Designing a nanobody against a bacterial DUF302 protein

A glycine, the one residue with no side chain, sits partway along a helix near the end of our target, a bacterial DUF302 domain-containing protein. That helix and its neighbouring loops form the site for the nanobody studied here.

Target sequence: MAEDGLITAQSRFGVTETIDRLAEAIERSGLHVFTRIDHAAGARDVGASLRPTELLIFGNPRGGTPLMQDRQLAGIDLPLKALAWEDEDGKIWLSYNDPHWIAERHGLGETSRATVAAMAAGMKKMIAAAAGMDQS

Starting nanobody: QVQLQESGGGLVQAGGSLRLSCAASGYTASIVATGWYRQAPGKEREFVAAITYDGDTEYADSVKGRFTISRDNAKNTVYLQMNSLKPEDTAVYYCAAIRLSDPGVPYWGQGTQVTVSS

Predicted complex (target, then binder):
Amino acid sequence: MAEDGLITAQSRFGVTETIDRLAEAIERSGLHVFTRIDHAAGARDVGASLRPTELLIFGNPRGGTPLMQDRQLAGIDLPLKALAWEDEDGKIWLSYNDPHWIAERHGLGETSRATVAAMAAGMKKMIAAAAGMDQS
Amino acid sequence: QVQLQESGGGLVQAGGSLRLSCAASGYTASIVATGWYRQAPGKEREFVAAITYDGDTEYADSVKGRFTISRDNAKNTVYLQMNSLKPEDTAVYYCAAIRLSDPGVPYWGQGTQVTVSS
Repeated sequence: MAEDGLITAQSRFGVTETIDRLAEAIERSGLHVFTRIDHAAGARDVGASLRPTELLIFGNPRGGTPLMQDRQLAGIDLPLKALAWEDEDGKIWLSYNDPHWIAERHGLGETSRATVAAMAAGMKKMIAAAAGMDQS
Repeated sequence: QVQLQESGGGLVQAGGSLRLSCAASGYTASIVATGWYRQAPGKEREFVAAITYDGDTEYADSVKGRFTISRDNAKNTVYLQMNSLKPEDTAVYYCAAIRLSDPGVPYWGQGTQVTVSS
């Protein structure tokens, strides 16, 4: 389990392209993109600079609702989200919260265990496709 | 549009073993995890074990070390090997297939009875 609950994969593509690819993988999986936030654009709007950084928020109420029925406060970490970002060396990363970490943080019960496992496996699959790492 | 067929239940003495099978048919490509749940009379359904499409496994504390979940992709079948069975394991065991798009809405099998006599 990641120390801080974040899982990070390196992307072969730029930040915008990585998020475009993630959105496509999400749609192929039958999930919905709720919002896309360009943090670098936001920085420019206030006269600052930030290396490329984009957030994608996505999910399906059918997946999130049972978790919130188990522990309502889990909703602070839902829907799921992922951040594509460029580091100071120009490498591109795609990071997300591990659904197992969300479950542990909120004390989700055994009834949520299979759903959490499915979400973690599904995230791993979509992140790999987005980052260009979906080797078979 | 996924159909699940459990088999392998039955009557067994305490300390014995059973192997449950869950064969999936239909539109199985969307399944990212398969799990086993059980429900004893007068009790809530409880989680037993799950296996993801890429082989990660999870177990309820009450069955760790005694039960093993596994998968045969060629047969679209998930197995639950149950060893060191106890009377407390008596329940109807249900297979659940979980899709990425609707992870809170599993497809369920019909259930198979496991009875452990003392």

Every structure and outcome below is computed, and none has been checked by experiment. Residues are numbered sequentially along each chain, without an antibody numbering scheme. Each variant mutates the parent sequence, meaning the best nanobody so far, and is compared with it.

1. What happens with D to P at position 54 in CDR2 and S to R at position 101 in CDR3? Prediction: computed binding goes down sharply. In the parent sequence, D54 forms a salt bridge with target K124, while S101 rests against target G30 and makes a backbone hydrogen bond to target N60. The variant cannot be placed reliably, so the lost charge and the bulky arginine are only possible causes.

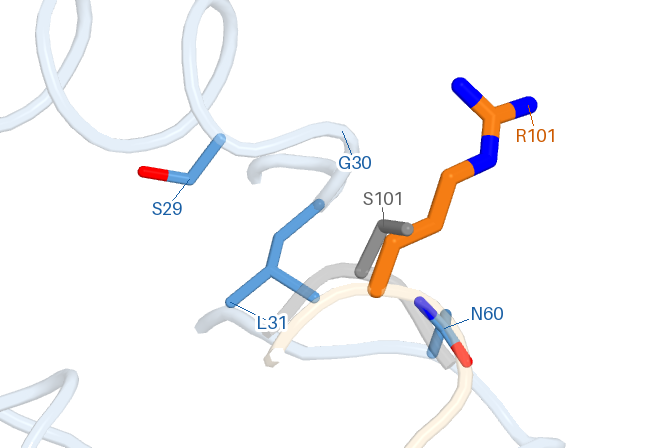
S to R at position 101, with the old side chain gray, the new one orange, and target S29, G30, L31 and N60 blue. Only one of the repeated predictions is pictured each time, with dashes for its possible hydrogen bonds; the discussion ignores those that don't recur across predictions.

2. How does CDR3 respond to S to W at position 101 and D to L at position 102? Prediction: the variant scores far below the parent sequence. Leucine cannot keep the salt bridge from binder D102 to target R62, and tryptophan may crowd the target loops at G30 and N60. No dependable pose emerges to test either idea.

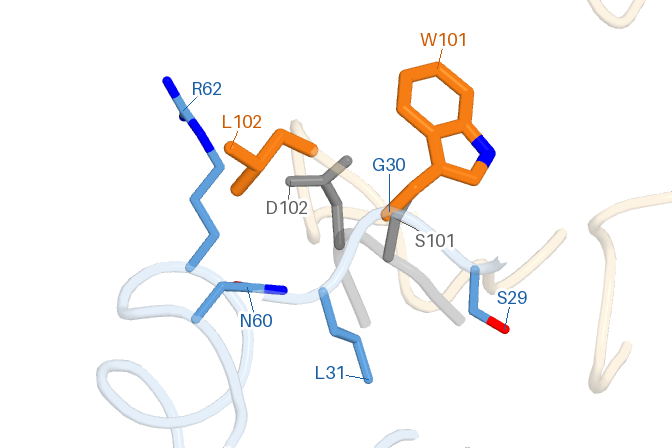
S to W at position 101 and D to L at position 102, with target S29, G30, L31, N60 and R62.

3. What does A to P at position 33 in CDR1 do alone? Prediction: this mutation is predicted to impair binding severely. Binder A33 lies against target A118. Proline restricts the backbone and removes its amide hydrogen, which might distort the loop, although the variant's placement is too uncertain to tell.

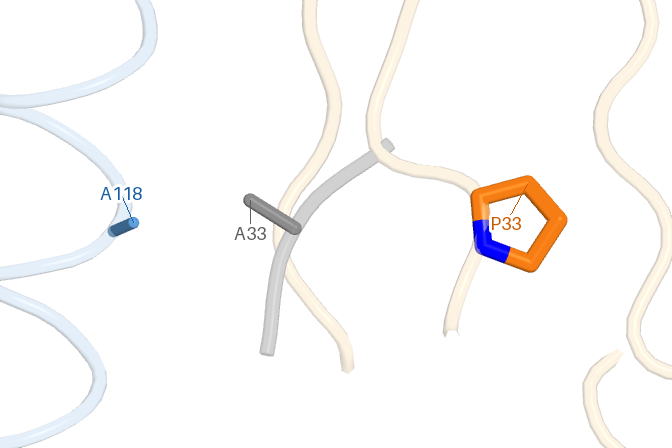
A to P at position 33, laid onto the earlier design's pose beside target A118.

4. What about A to V at position 33 with L to Q at position 100 in CDR3? Prediction: computed binding stays about level. Binder V33 reaches target A117 as well as A118. Binder Q100 gives up leucine's contacts with target L31 and M126 but hydrogen bonds to target S29 and the G122 backbone. Binder F47 and T52 lose touch with target A114 and A117, respectively. Gains and losses may cancel, and neither mutation is kept.

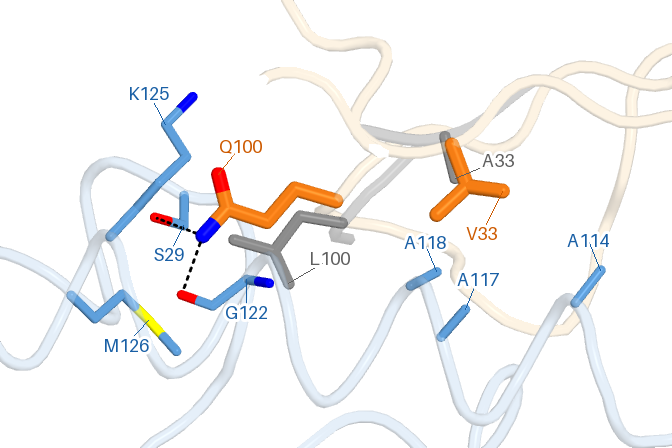
L to Q at position 100 and A to V at position 33, with target S29, A114, A117, A118, G122, K125 and M126.

5. What follows from D to A at position 54 and E to D at position 58, both in CDR2? Prediction: predicted affinity falls steeply. Alanine cannot pair with target K124. Binder E58 hydrogen bonds to target H100 and forms a salt bridge with target R113, partners that the shorter aspartate may miss. Without a trustworthy pose, the effects cannot be separated.

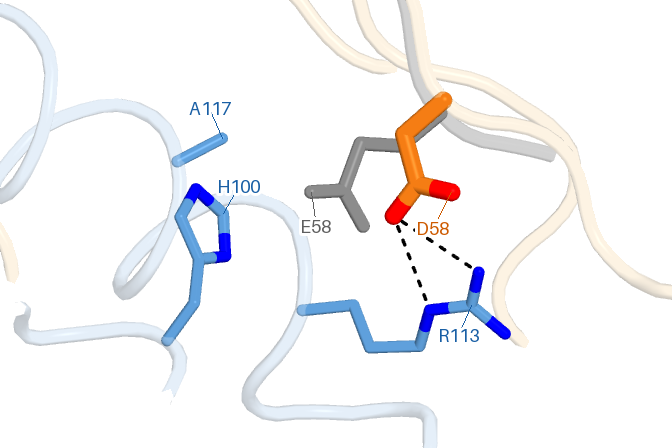
E to D at position 58, with target H100, R113 and A117.

6. How does A to V at position 33 fare alongside P to F at position 106 in CDR3? Prediction: the variant scores about the same as the parent sequence, which is retained. Binder V33 again meets target A117 and A118, and F106 reaches target A114 where proline had no steady contact. Binder T52 leaves target A117 and binder L100 leaves target L31, perhaps offsetting the added packing.

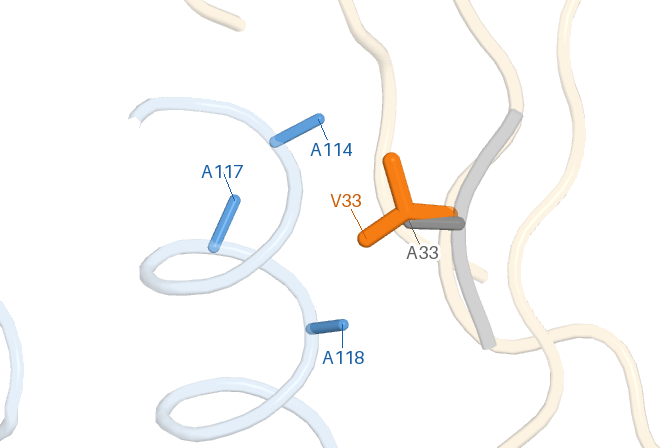
A to V at position 33, with target A114, A117 and A118.

7. What comes of Y to K at position 53 in CDR2 and L to I at position 100? Prediction: computed binding goes down. Binder Y53 lies against target A121 and K125, while L100 touches target S29, L31, G122 and M126. Lysine could be repelled by target K125, and isoleucine branches closer to the backbone than leucine. Both explanations are tentative because the variant's position is unresolved.

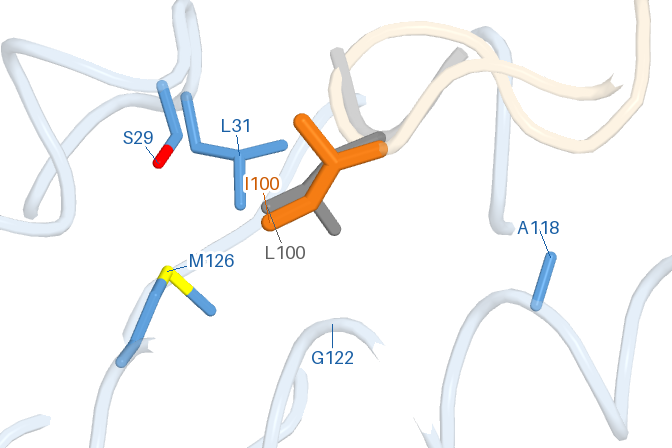
L to I at position 100, with target S29, L31, A118, G122 and M126.

8. What if CDR3 takes R to L at position 99 and L to F at position 100? Prediction: predicted affinity rises, and this variant becomes the parent sequence. Binder F100 keeps target L31, G122 and M126, leaves S29, and adds L80, M119 and M123. The ring appears to fill a hydrophobic hollow beside the helix glycine, G122. Neither residue at position 99 makes steady contact. Elsewhere, binder D61 gains a backbone hydrogen bond to target E110, while E58 loses its links to target H100 and R113.

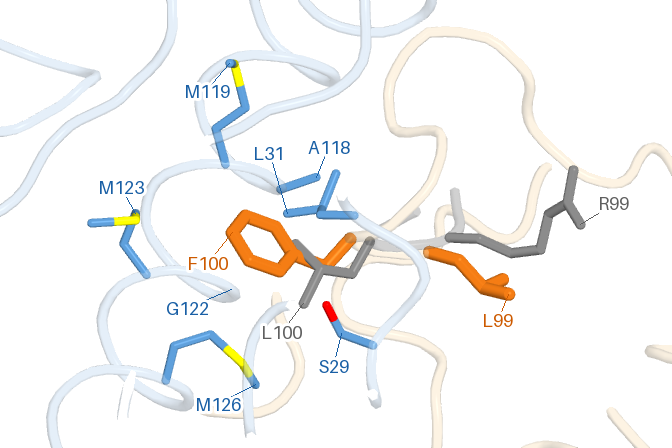
L to F at position 100 and R to L at position 99, with target S29, L31, A118, M119, G122, M123 and M126.

9. How does CDR2 take T to P at position 52 and Y to D at position 59? Prediction: the pair is predicted to impair binding greatly. Binder T52 touches target A117 and A121, and Y59 makes a backbone hydrogen bond to target R113. Proline or the loss of the aromatic ring could reshape CDR2, but there is no reliable model of the variant's interface.

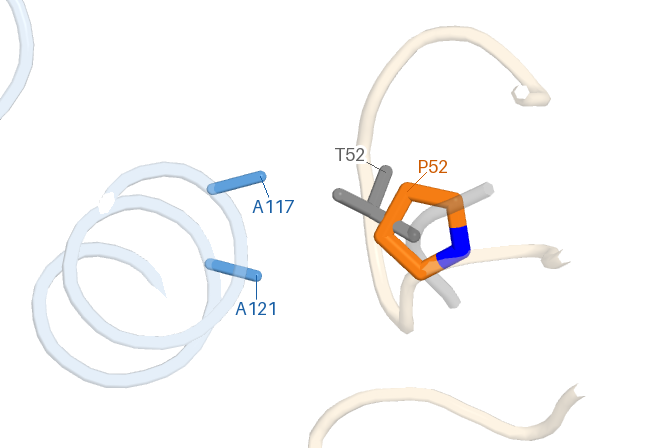
T to P at position 52, with target A117 and A121.

10. What does F to L at position 100 do with L99 still in place? Prediction: the variant scores below the parent sequence. Leucine regains target S29 but loses L80, M119 and M123. Binder A50 and P103 also lose packing against target A114 and T115, respectively. This comparison isolates position 100 and supports the idea that phenylalanine's deeper reach matters, so F100 stays.

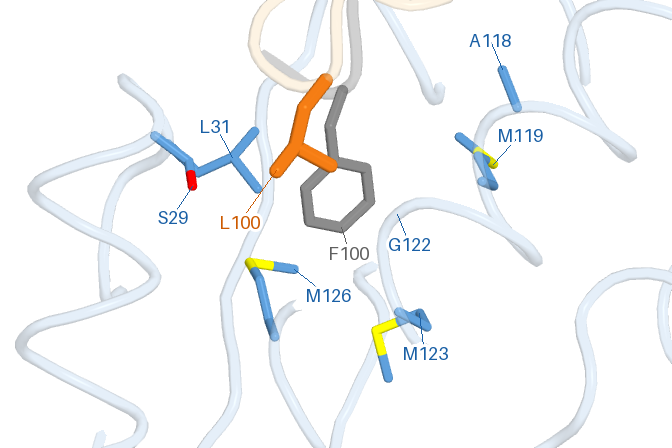
F to L at position 100, with target S29, L31, A118, M119, G122, M123 and M126.

11. What results from Y to W at position 53 and P to L at position 103 in CDR3? Prediction: predicted affinity falls. Binder W53 stays against target K125 and hydrogen bonds to the target A121 backbone. Binder L103 touches target A118 and M119 but lacks proline's contacts with target G63 and T115, including the backbone hydrogen bond to T115. Proline may hold CDR3 in shape, though this pair alone cannot establish that.

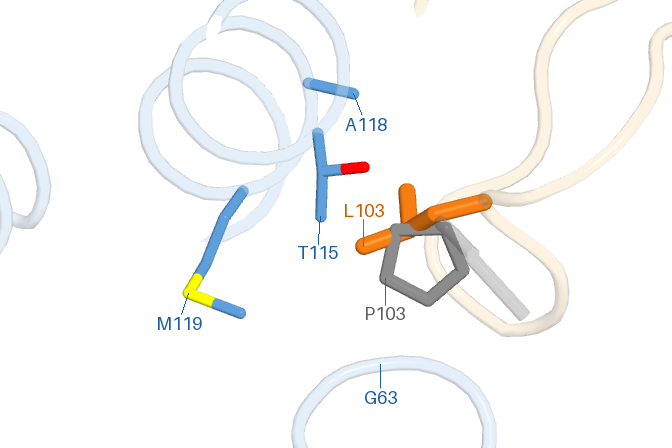
P to L at position 103, with target G63, T115, A118 and M119.

12. And Y to W at position 53 by itself? Prediction: computed binding goes up, and W53 is carried forward. Where tyrosine met target A121 and K125, tryptophan spans K124, K125 and A128, plausibly laying its broad ring along the lysines' hydrocarbon stems. The nanobody shifts: binder Y27 reaches target G30, and binder A29 meets target R28 and makes a backbone hydrogen bond to target S29. Binder V32 and A33 leave target A118, and F47 leaves target R113. The result points to L103 as the previous variant's liability.

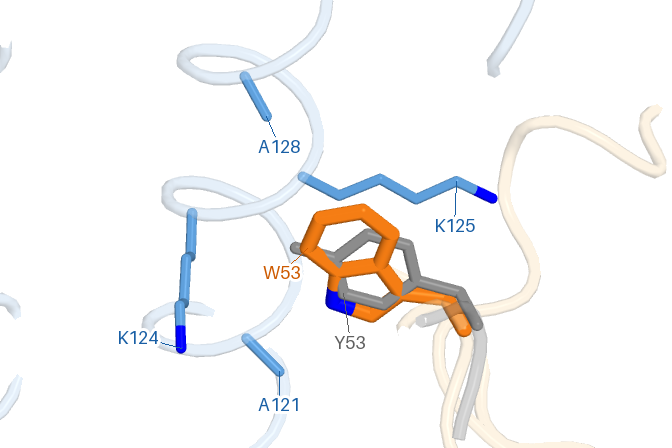
Y to W at position 53, with the old binder laid onto the new pose beside target A121, K124, K125 and A128.

13. What happens in CDR1 with A to D at position 29 and A to V at position 33? Prediction: the pair is predicted to improve binding, and both mutations join the parent sequence. Binder D29 keeps alanine's packing against target R28 and its backbone hydrogen bonds to target S29 and K125, while adding a salt bridge to R28. Position 33 has no steady contact before or after. The charge pair is the likelier cause, although no variant isolates it.

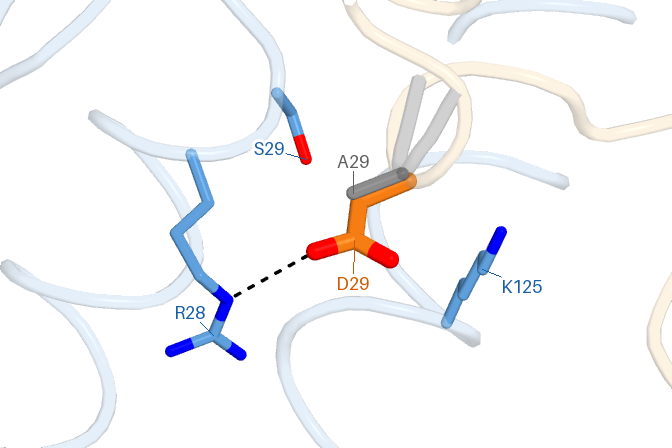
A to D at position 29, with target R28, S29 and K125.

14. How do W to F at position 53 and D to S at position 54 compare? Prediction: this variant scores below the parent sequence. The smaller ring retains target K124 and K125 but trades A128 for A121. Serine loses the salt bridge to target K124 and finds no steady partner. Either change could account for the decline.

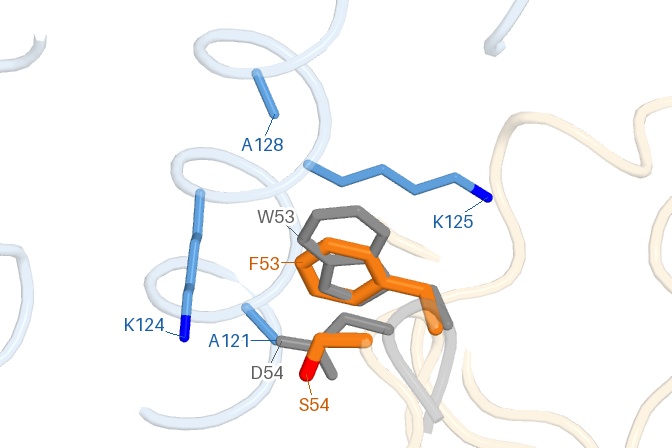
W to F at position 53 and D to S at position 54, with target A121, K124, K125 and A128.

15. What is the effect of S to N at position 30 in CDR1 and G to E at position 104 in CDR3? Prediction: computed binding goes down by a wide margin. Binder S30 sits against target S29 and hydrogen bonds to its backbone, whereas N30 only grazes target R28, S29 and K125. Binder E104 meets target P66, where glycine had just brushed T115. Binder W53 and D54 gain contacts, but Y27 loses target S29 and G30, and D29 no longer packs against target R28. CDR1 seems to loosen, and either mutation could be responsible.

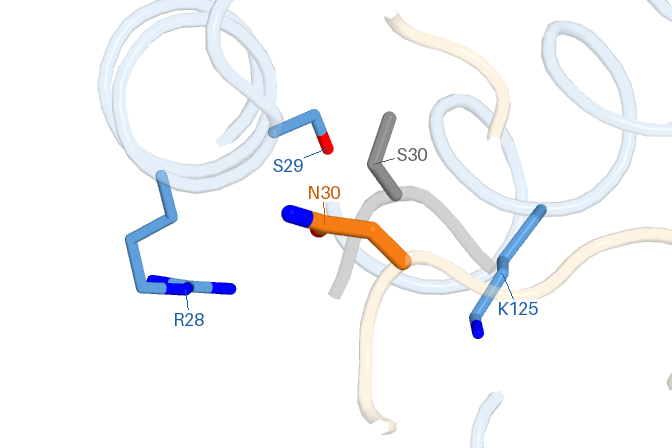
S to N at position 30, with target R28, S29 and K125.

16. What about V to I at position 32 in CDR1 with P to L at position 103? Prediction: predicted affinity falls sharply. Binder I32 keeps target A121 and adds A118, while L103 keeps target G63, T115 and A118 and adds M119. Binder W53 gains a hydrogen bond to the target A121 backbone, and Y27 loses target S29. These contacts do not explain so large a drop. Both variants with L103 score below their parent sequences, which suggests that proline's rigidity matters.

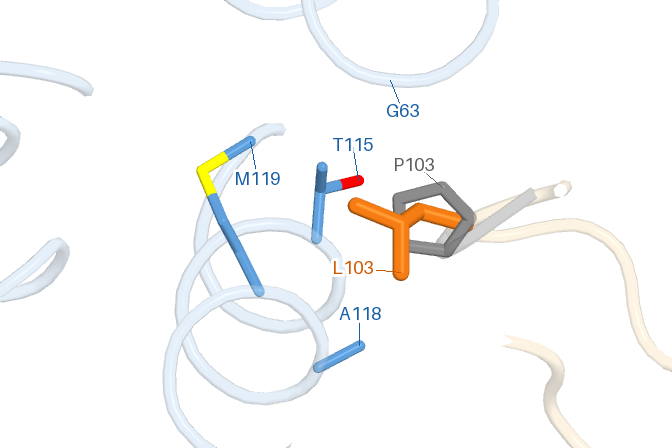
P to L at position 103, with target G63, T115, A118 and M119.

The best design overall is variant 13, which scores far above the starting nanobody and has a confidently predicted interface. It carries D29, V33, W53, L99 and F100.

Final nanobody: QVQLQESGGGLVQAGGSLRLSCAASGYTDSIVVTGWYRQAPGKEREFVAAITWDGDTEYADSVKGRFTISRDNAKNTVYLQMNSLKPEDTAVYYCAAILFSDPGVPYWGQGTQVTVSS

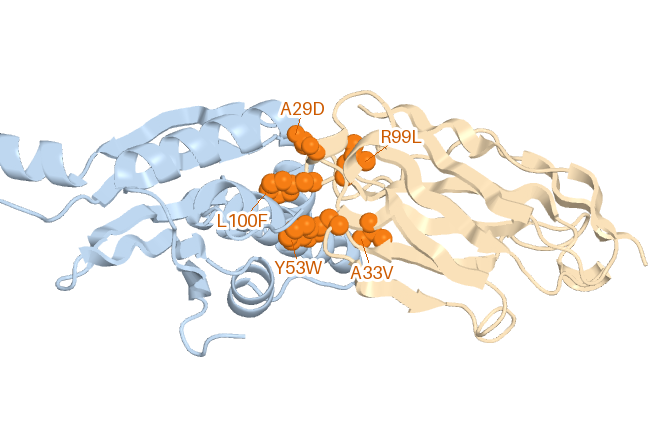
The whole final complex, with the target pale blue, the binder pale orange, and side chains that differ from the start as orange spheres.

What does this target want from a binder? The predictions favor two aromatic anchors, each supported by a single mutation. Phenylalanine at position 100 lies over target G122, among L31, L80, M119, M123 and M126. Tryptophan at position 53 lies along target K124, K125 and A128. The favored design also pairs acidic residues with the target's basic ones, placing binder D29 at R28, D54 at K124 and D102 against R62, although none was mutated alone.

Smaller residues complete the modelled interface. Binder S30 hydrogen bonds to the backbone of target S29, binder I31 and S101 make backbone hydrogen bonds to target K125 and N60, respectively, and binder P103 fits against target G63, T115 and A118. Binder V33 and L99 are carried along without steady contact or demonstrated benefit.

The predictions argue against proline at position 33 and, less certainly because the mutations came in pairs, against proline at 52 or 54, bulky residues at 101, leucine at 103 and removing the acids at 54 or 102. Added contact alone does not ensure higher predicted affinity: the larger side chains shown to help are the rings that suit the methionine-lined hollow and the lysine-bearing stretch of helix.